The target is the minor tail protein: MSTVRKYRKKPVEIEAIQLGIFNTEAVEEFVGGDLGRHPEGGLVIATLEGPMRASLHDYIIKGVAGEFYPCKPDIFHQTYLEVSE

The starting antibody Fv, numbered sequentially along each chain: VH: EVQLQESGPSLVKPSQTLSLTCSVTGDSISSKSWSWIRKFPGNKLEYMGYIHRDGRTYYHPSLKSRISITRDTSKNQHYLQLSSVTTEDTATYYCANGPPEYWGEGTLVTVSA VL: DIVLTQSPATLSVTPGDSVSLSCRASQSVDGFFHWYQQKSHESPRLLIKYASTRVSGIPSRFSGSGSGTDFTLSINSVETEDFGMYFCQQDYSAPVTFGGGTKLEIK

Modelled complex:
Amino acid sequence: MSTVRKYRKKPVEIEAIQLGIFNTEAVEEFVGGDLGRHPEGGLVIATLEGPMRASLHDYIIKGVAGEFYPCKPDIFHQTYLEVSE
Amino acid sequence: EVQLQESGPSLVKPSQTLSLTCSVTGDSISSKSWSWIRKFPGNKLEYMGYIHRDGRTYYHPSLKSRISITRDTSKNQHYLQLSSVTTEDTATYYCANGPPEYWGEGTLVTVSA
Amino acid sequence: DIVLTQSPATLSVTPGDSVSLSCRASQSVDGFFHWYQQKSHESPRLLIKYASTRVSGIPSRFSGSGSGTDFTLSINSVETEDFGMYFCQQDYSAPVTFGGGTKLEIK
Repeated sequence: MSTVRKYRKKPVEIEAIQLGIFNTEAVEEFVGGDLGRHPEGGLVIATLEGPMRASLHDYIIKGVAGEFYPCKPDIFHQTYLEVSE
Repeated sequence: EVQLQESGPSLVKPSQTLSLTCSVTGDSISSKSWSWIRKFPGNKLEYMGYIHRDGRTYYHPSLKSRISITRDTSKNQHYLQLSSVTTEDTATYYCANGPPEYWGEGTLVTVSA
Repeated sequence: DIVLTQSPATLSVTPGDSVSLSCRASQSVDGFFHWYQQKSHESPRLLIKYASTRVSGIPSRFSGSGSGTDFTLSINSVETEDFGMYFCQQDYSAPVTFGGGTKLEIK
């Protein structure tokens, strides 16, 4: 008898901003504070799992609990659609 | 309101160094990236390079051996130096913020003997 | 380097006409794509940022569309103040590059 059960994820909208060459200020405004720089490039995002690097073109996502985390652009494009106004 | 104004010579001789100043009012230069763009005769735009708010610079590869972009946060100014100029460097030079949203008025620099 | 190719080089129109300006990127730029207008003796003016977002104060007759490598600036019912140069620009990857421009002129 299997203990694995199937679940369906509830649909939610999230907010995100993609890290670009010139938008560090907008990313900091989005997360609500100054961000550290990673020695190898990009920004350091404080996540529930500790600090993580956001590289150029990564999306910074605001999760359902208000937490922030980076997501690679190819993964983001596979899993999210932009909501039109 | 952010305003940018270029200043410097309008005529430079070949082989000399072109030096331009961008004066910024209405914002602090230490919090943003700043750039230089030029427009050649014939309406071709070239993004020359930028200085990031952390002080790192990026230069267009064709200019890398001749260009320097620097800043002085106490004067709220950033600077372009382009060495060993030729007549091919004749252009209107613009300063701007990192993504060009706010542009200076531009200054025509002619390189001629 | 990402090359932006604008077409046509010149558009001759009568005020009231609607026009579309094309810009093609040599590789995908995601949404890091922008349109500028430059009138004679003026500095460039940002019209559309991130492919389709009109900058505050820009008339609604200007709109941007496209994704990936193919982008369009549309001007619905051209007015006399719209004549001038139009440039596309990408800041997806350094070096930041501009297109060669489209001149919008009166027929």

All structures and binding outcomes here are computed, and none has been checked by experiment.

## Mutant 1

Heavy Y50T + heavy P99R + light F32P + light V96A replaces Y50, P99 and V96, which surround target F22, and F32, which lies against target Q18 and G20. It is predicted to diminish binding sharply. The antibody shifts pose: T50 and A96 have no stable contact, R99 grazes target D34 and L35, and P32 grazes target T24 and R37. Dismantling the nonpolar pocket around F22 is a likely cause.

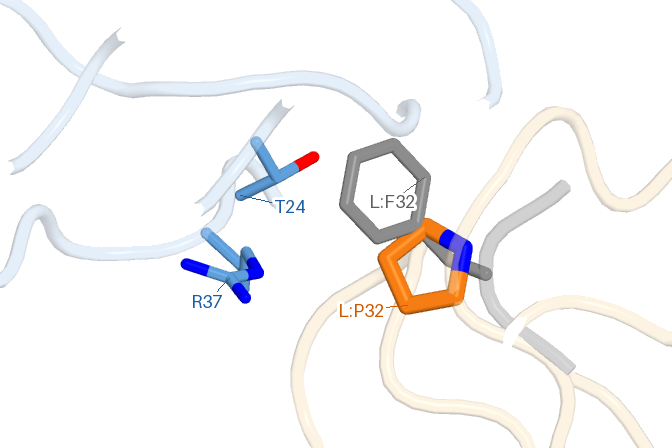
Light F32P near target T24 and R37, with the old binder laid onto the new pose, the old side chain gray, the new one orange and the target blue. Only one of the repeated predictions is pictured each time, with dashes for its possible hydrogen bonds; some don't hold up in repeat predictions, and the text doesn't count them.

## Mutant 2

In heavy D54E + light D91Y + light Y92L + light V96A, the original D54 forms a salt bridge with target R37, D91 and V96 touch target F22, and Y92 packs and hydrogen-bonds against target H57. The combination is computed to be highly unfavorable. No reliable pose emerges, so there are no new contacts to interpret.

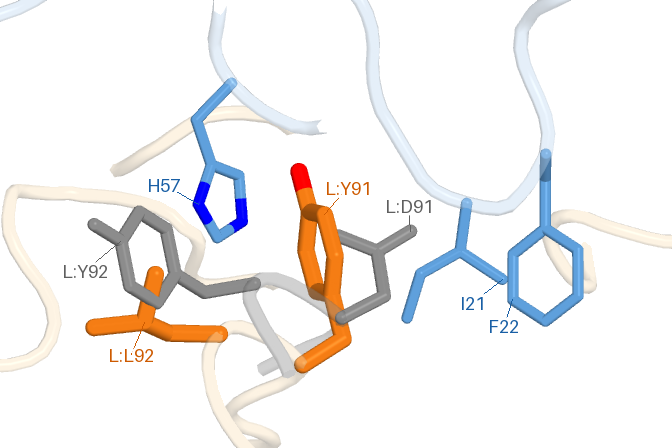
Light Y92L + light D91Y laid onto the parent's pose, with target I21, F22 and H57.

## Mutant 3

Next comes heavy R56W + light D30T + light F32T + light D91H. R56 skims target R37, D30 hydrogen-bonds to target Q18, F32 covers Q18 and G20, and D91 touches F22. Predicted binding is greatly diminished. W56 rests on R37, H91 still meets F22, and heavy Y50 bonds to the target I21 backbone. Neither threonine holds a contact, however, and light Y92 loses a hydrogen bond to H57. The weaker grip around Q18 may outweigh the gains.

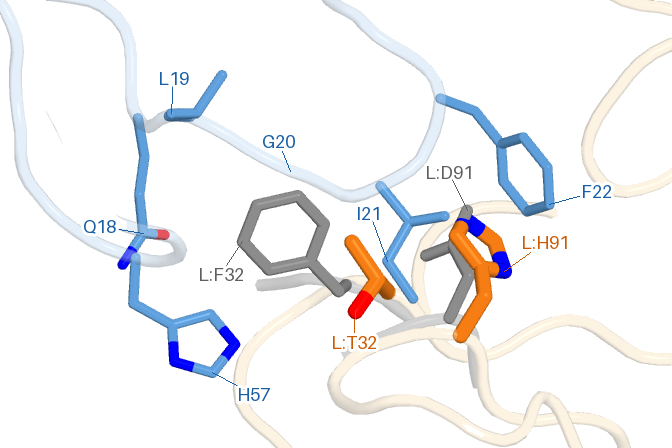
Light F32T + light D91H with target Q18 through F22 and H57.

## Mutant 4

Light F32S alone changes the CDR-L1 ring lying over target Q18 and G20. It is computed to be strongly unfavorable. Serine hardly reaches Q18, and light Y92 loses a hydrogen bond to H57. New heavy-chain contacts with target I21, T24 and E25 do not compensate. Glycine leaves its backbone exposed, and a broad ring probably covers that surface as serine cannot.

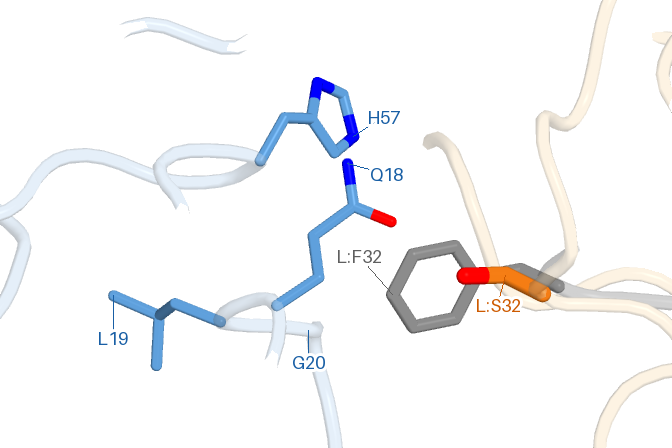
Light F32S with target Q18, L19, G20 and H57.

## Mutant 5

Heavy H52W + heavy R53K + light F32T + light Y92T alters both chains. H52 brushes target T24 and R37, R53 pairs with target E28, and F32 and Y92 sit on the target's Q18/G20 patch and H57, respectively. The prediction is for much diminished binding, with no trustworthy pose. Losing the F32 ring is a plausible contributor, but the substitutions cannot be separated.

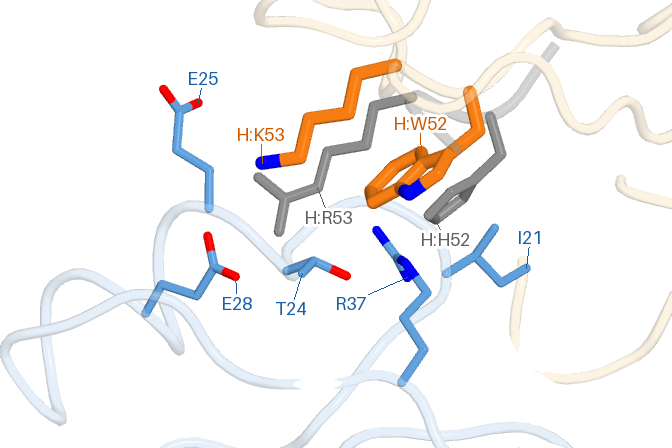
Heavy H52W + heavy R53K laid onto the parent's pose, with target I21, T24, E25, E28 and R37.

## Mutant 6

Heavy Y50D + heavy P99S + light Y92S + light S93T changes Y50 and P99 against target F22, Y92 against target H57, and S93, which skims target I21 and H57. This is computed to be very unfavorable. S99 still meets F22 and T93 stays peripheral, but D50 scarcely touches F22, and S92 keeps the hydrogen bonding to H57 without the packing. The lost aromatic surfaces probably matter, as may a new charge beside F22.

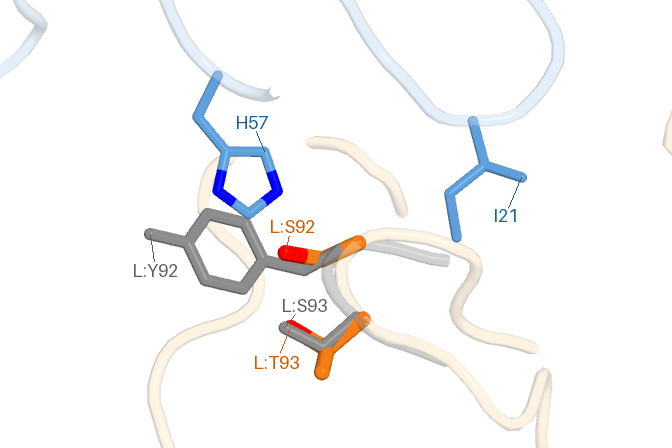
Light Y92S + light S93T with target I21 and H57.

## Mutant 7

Heavy K32R exchanges a CDR-H1 lysine that only grazes target E25. Predicted binding is essentially unchanged, and the parent stays. Arginine is just as marginal, consistent with a like-for-like swap at the rim. A heavy S33 backbone bond to E25 and heavy H52 packing on target T24 appear without evident benefit.

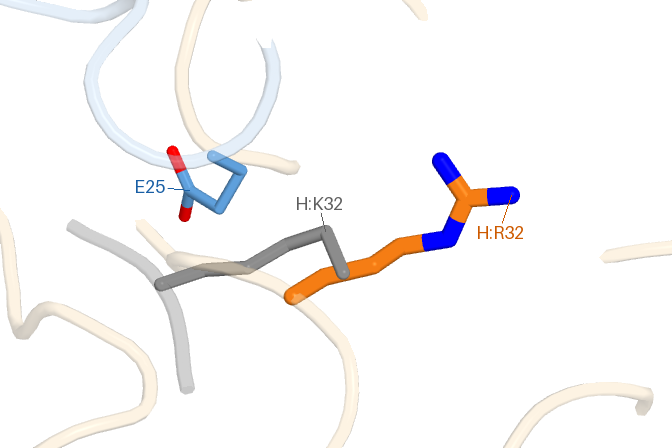
Heavy K32R beside target E25.

## Mutant 8

Heavy P99I + light D30E + light D91S + light V96W replaces D30, the partner of target Q18, and three residues lining the pocket for target F22. It is predicted to diminish binding substantially. Yet all three replacements still touch F22, W96 adds target I21, E30 bonds to target Q18 and H77, and light F32 gains target L19 and H57. Light Y92 loses a hydrogen bond to H57. Crowding in the pocket is possible, but the contacts do not explain so large a drop.

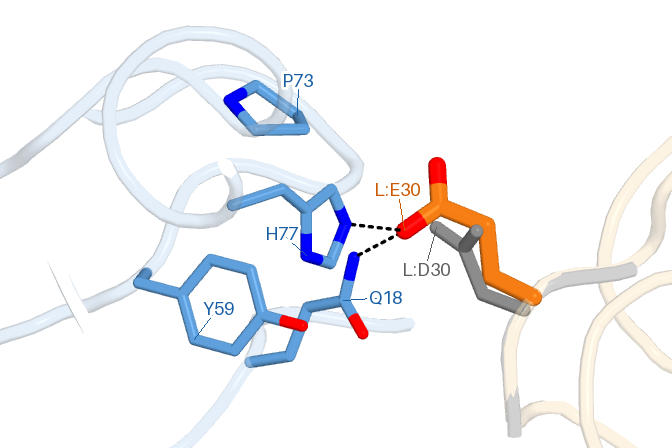
Light D30E with target Q18, Y59, P73 and H77.

## Mutant 9

Heavy H52F replaces the CDR-H2 histidine that brushes target T24 and R37. The substitution is computed to be favorable, and this mutant becomes the parent. F52 settles against target I21, in the same loop as F22. A nonpolar ring probably suits the isoleucine better than a polar imidazole does.

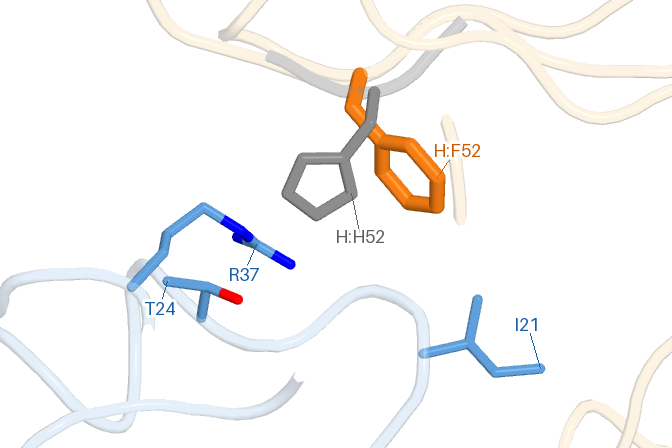
Heavy H52F with target I21, T24 and R37.

## Mutant 10

In heavy Y58G + heavy G98A + light F33L + light S93D, the original Y58 and F33 have no lasting target contact, G98 grazes target F22, and S93 skims target I21 and H57. The set is predicted to boost binding, and all four substitutions join F52 in the parent. A98 and heavy F52 now press on F22, D93 hydrogen-bonds to H57, and G58 and L33 remain out of contact. A methyl group may fill a small gap while the carboxylate engages the histidine, though no substitution can be credited individually.

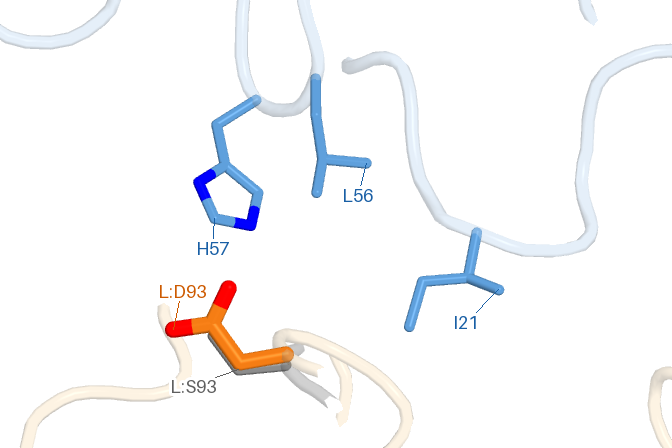
Light S93D with target I21, L56 and H57.

## Mutant 11

Light Y92F removes the hydroxyl from the CDR-L3 residue that packs on target H57 and bonds to it through side chain and backbone. It is computed to be about neutral and is not carried forward. F92 keeps the packing and the backbone bond. The hydroxyl therefore seems dispensable, so losing its bond is a poor explanation for the earlier drops.

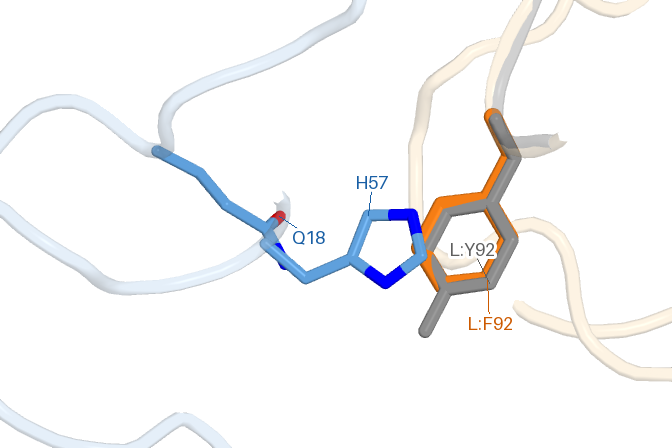
Light Y92F with target Q18 and H57.

## Mutant 12

Light F32Y adds a hydroxyl to the ring covering target Q18 and G20. Predicted binding diminishes steeply. Y32 touches and hydrogen-bonds to Q18, but the G20 contact disappears, as does the bond from light D30 to Q18. The hydroxyl may reposition the ring and displace D30. Taken with F32S, this suggests that the site needs phenylalanine's particular fit, and that aromaticity alone is insufficient.

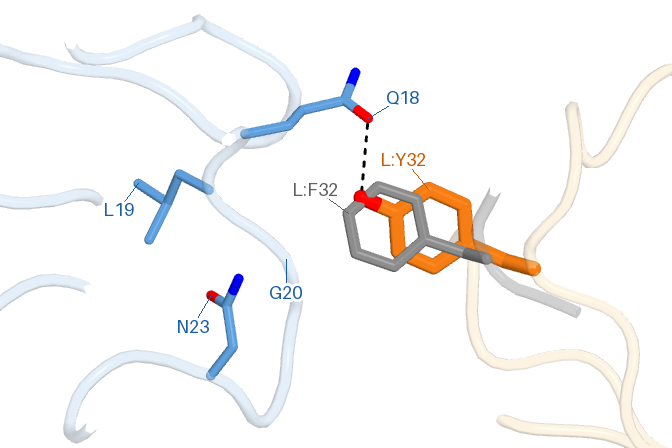
Light F32Y with target Q18, L19, G20 and N23.

## Mutant 13

Heavy S31A + heavy A98M + light D30R + light Y50W changes S31 and Y50, which graze target E25 and N23 respectively, along with A98 on target F22 and D30 on target Q18. The result is computed to be markedly unfavorable. A31 stays marginal, W50 finds no stable contact, and R30 trades Q18 for target H77. M98 touches F22, but heavy F52 no longer does, and light Y92 loses a bond to H57. Methionine may crowd the pocket, and giving up Q18 may add to the cost.

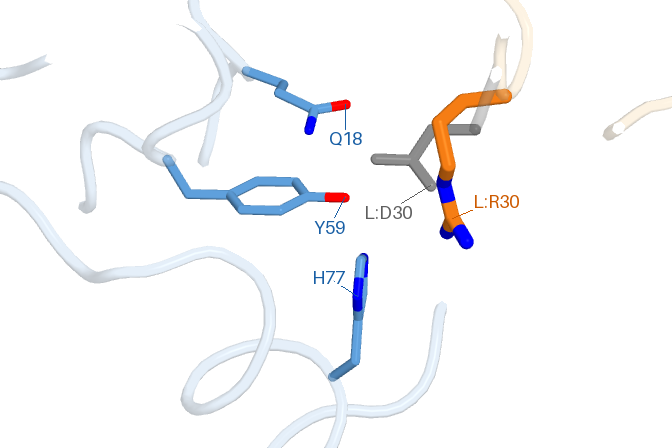
Light D30R with target Q18, Y59 and H77.

## Mutant 14

Light D30Y + light D91S + light Y92N + light A94L replaces residues that meet target Q18, F22, H57 and, faintly, I21, in that order. It is predicted to diminish binding considerably. Y30 spreads over target Q18, H57, P73 and H77, S91 and N92 retain their predecessors' contacts, L94 rests on I21, and light F32 gains L19 and H57. However, hydrogen bonds from position 30 to Q18 and from light D93 to H57 vanish, along with heavy Y50 packing on I21. The added surface apparently cannot replace these interactions.

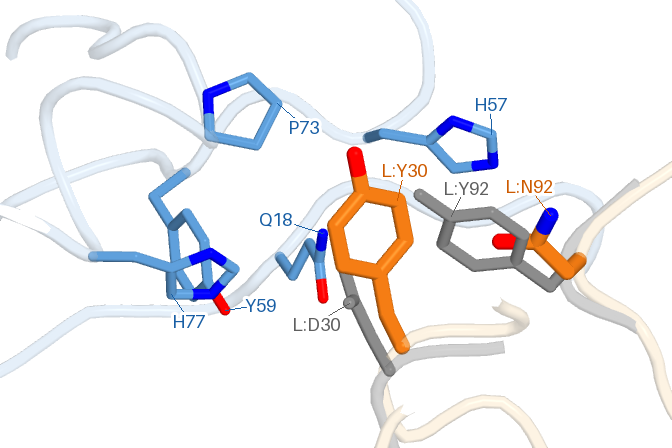
Light Y92N + light D30Y with target Q18, H57, Y59, P73 and H77.

## Mutant 15

Heavy F52V + heavy A98W + light D93E + light A94G alters F52 on target I21 and F22, A98 on F22, D93 bonded to target H57, and A94 at the edge of I21. This is computed to be strongly unfavorable. V52 loses contact, E93 loses the hydrogen bond, and G94 remains peripheral. W98 touches F22, but heavy P99, Y50 and R56 come away from target F22, I21 and R37, respectively. Tryptophan may wedge the pocket open, while valine seems too short to reach.

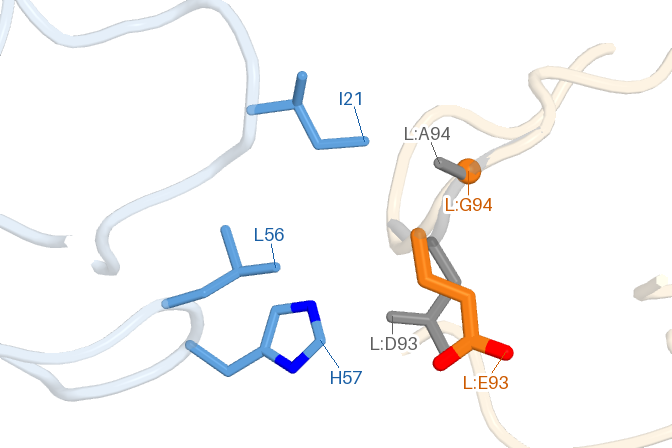
Light D93E + light A94G with target I21, L56 and H57.

## What the predictions favor

The best design is mutant 10, carrying heavy H52F + heavy Y58G + heavy G98A + light F33L + light S93D. It has a confidently modelled interface and is predicted to bind far better than the start.

Its sequence is: VH: EVQLQESGPSLVKPSQTLSLTCSVTGDSISSKSWSWIRKFPGNKLEYMGYIFRDGRTGYHPSLKSRISITRDTSKNQHYLQLSSVTTEDTATYYCANAPPEYWGEGTLVTVSA VL: DIVLTQSPATLSVTPGDSVSLSCRASQSVDGFLHWYQQKSHESPRLLIKYASTRVSGIPSRFSGSGSGTDFTLSINSVETEDFGMYFCQQDYDAPVTFGGGTKLEIK

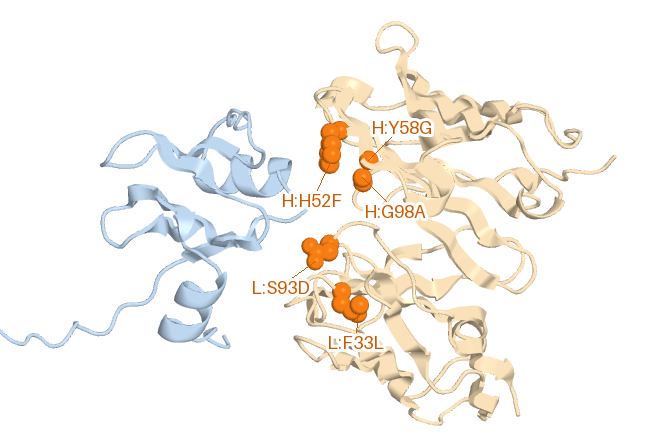
The final complex, with the target pale blue, the binder pale orange and the side chains that differ from the start as orange spheres.

The predictions favor a close-fitting pocket for target F22, built from aromatic heavy Y47, Y50 and F52, compact heavy A98 and P99, and light D91 and V96. Heavy Y50 and F52 also cover target I21.

Beside the pocket, target Q18 and G20 are best served by phenylalanine at light 32, with light D30 bonding to Q18. Target H57 accepts tyrosine or phenylalanine at light 92, with its backbone hydrogen bond, and pairs with aspartate at light 93. Heavy R53 and D54 complement the charges of target E28 and R37, though neither was varied alone.

The clearest things to avoid are serine and tyrosine at light 32. Stripping or overfilling the F22 pocket, and extending light 30 toward target H77, also look unfavorable, although that evidence comes only from combined substitutions. Extra contacts often accompany worse predicted binding, so the predictions favor modest nonpolar additions around I21 and F22 that leave the surrounding interactions in place.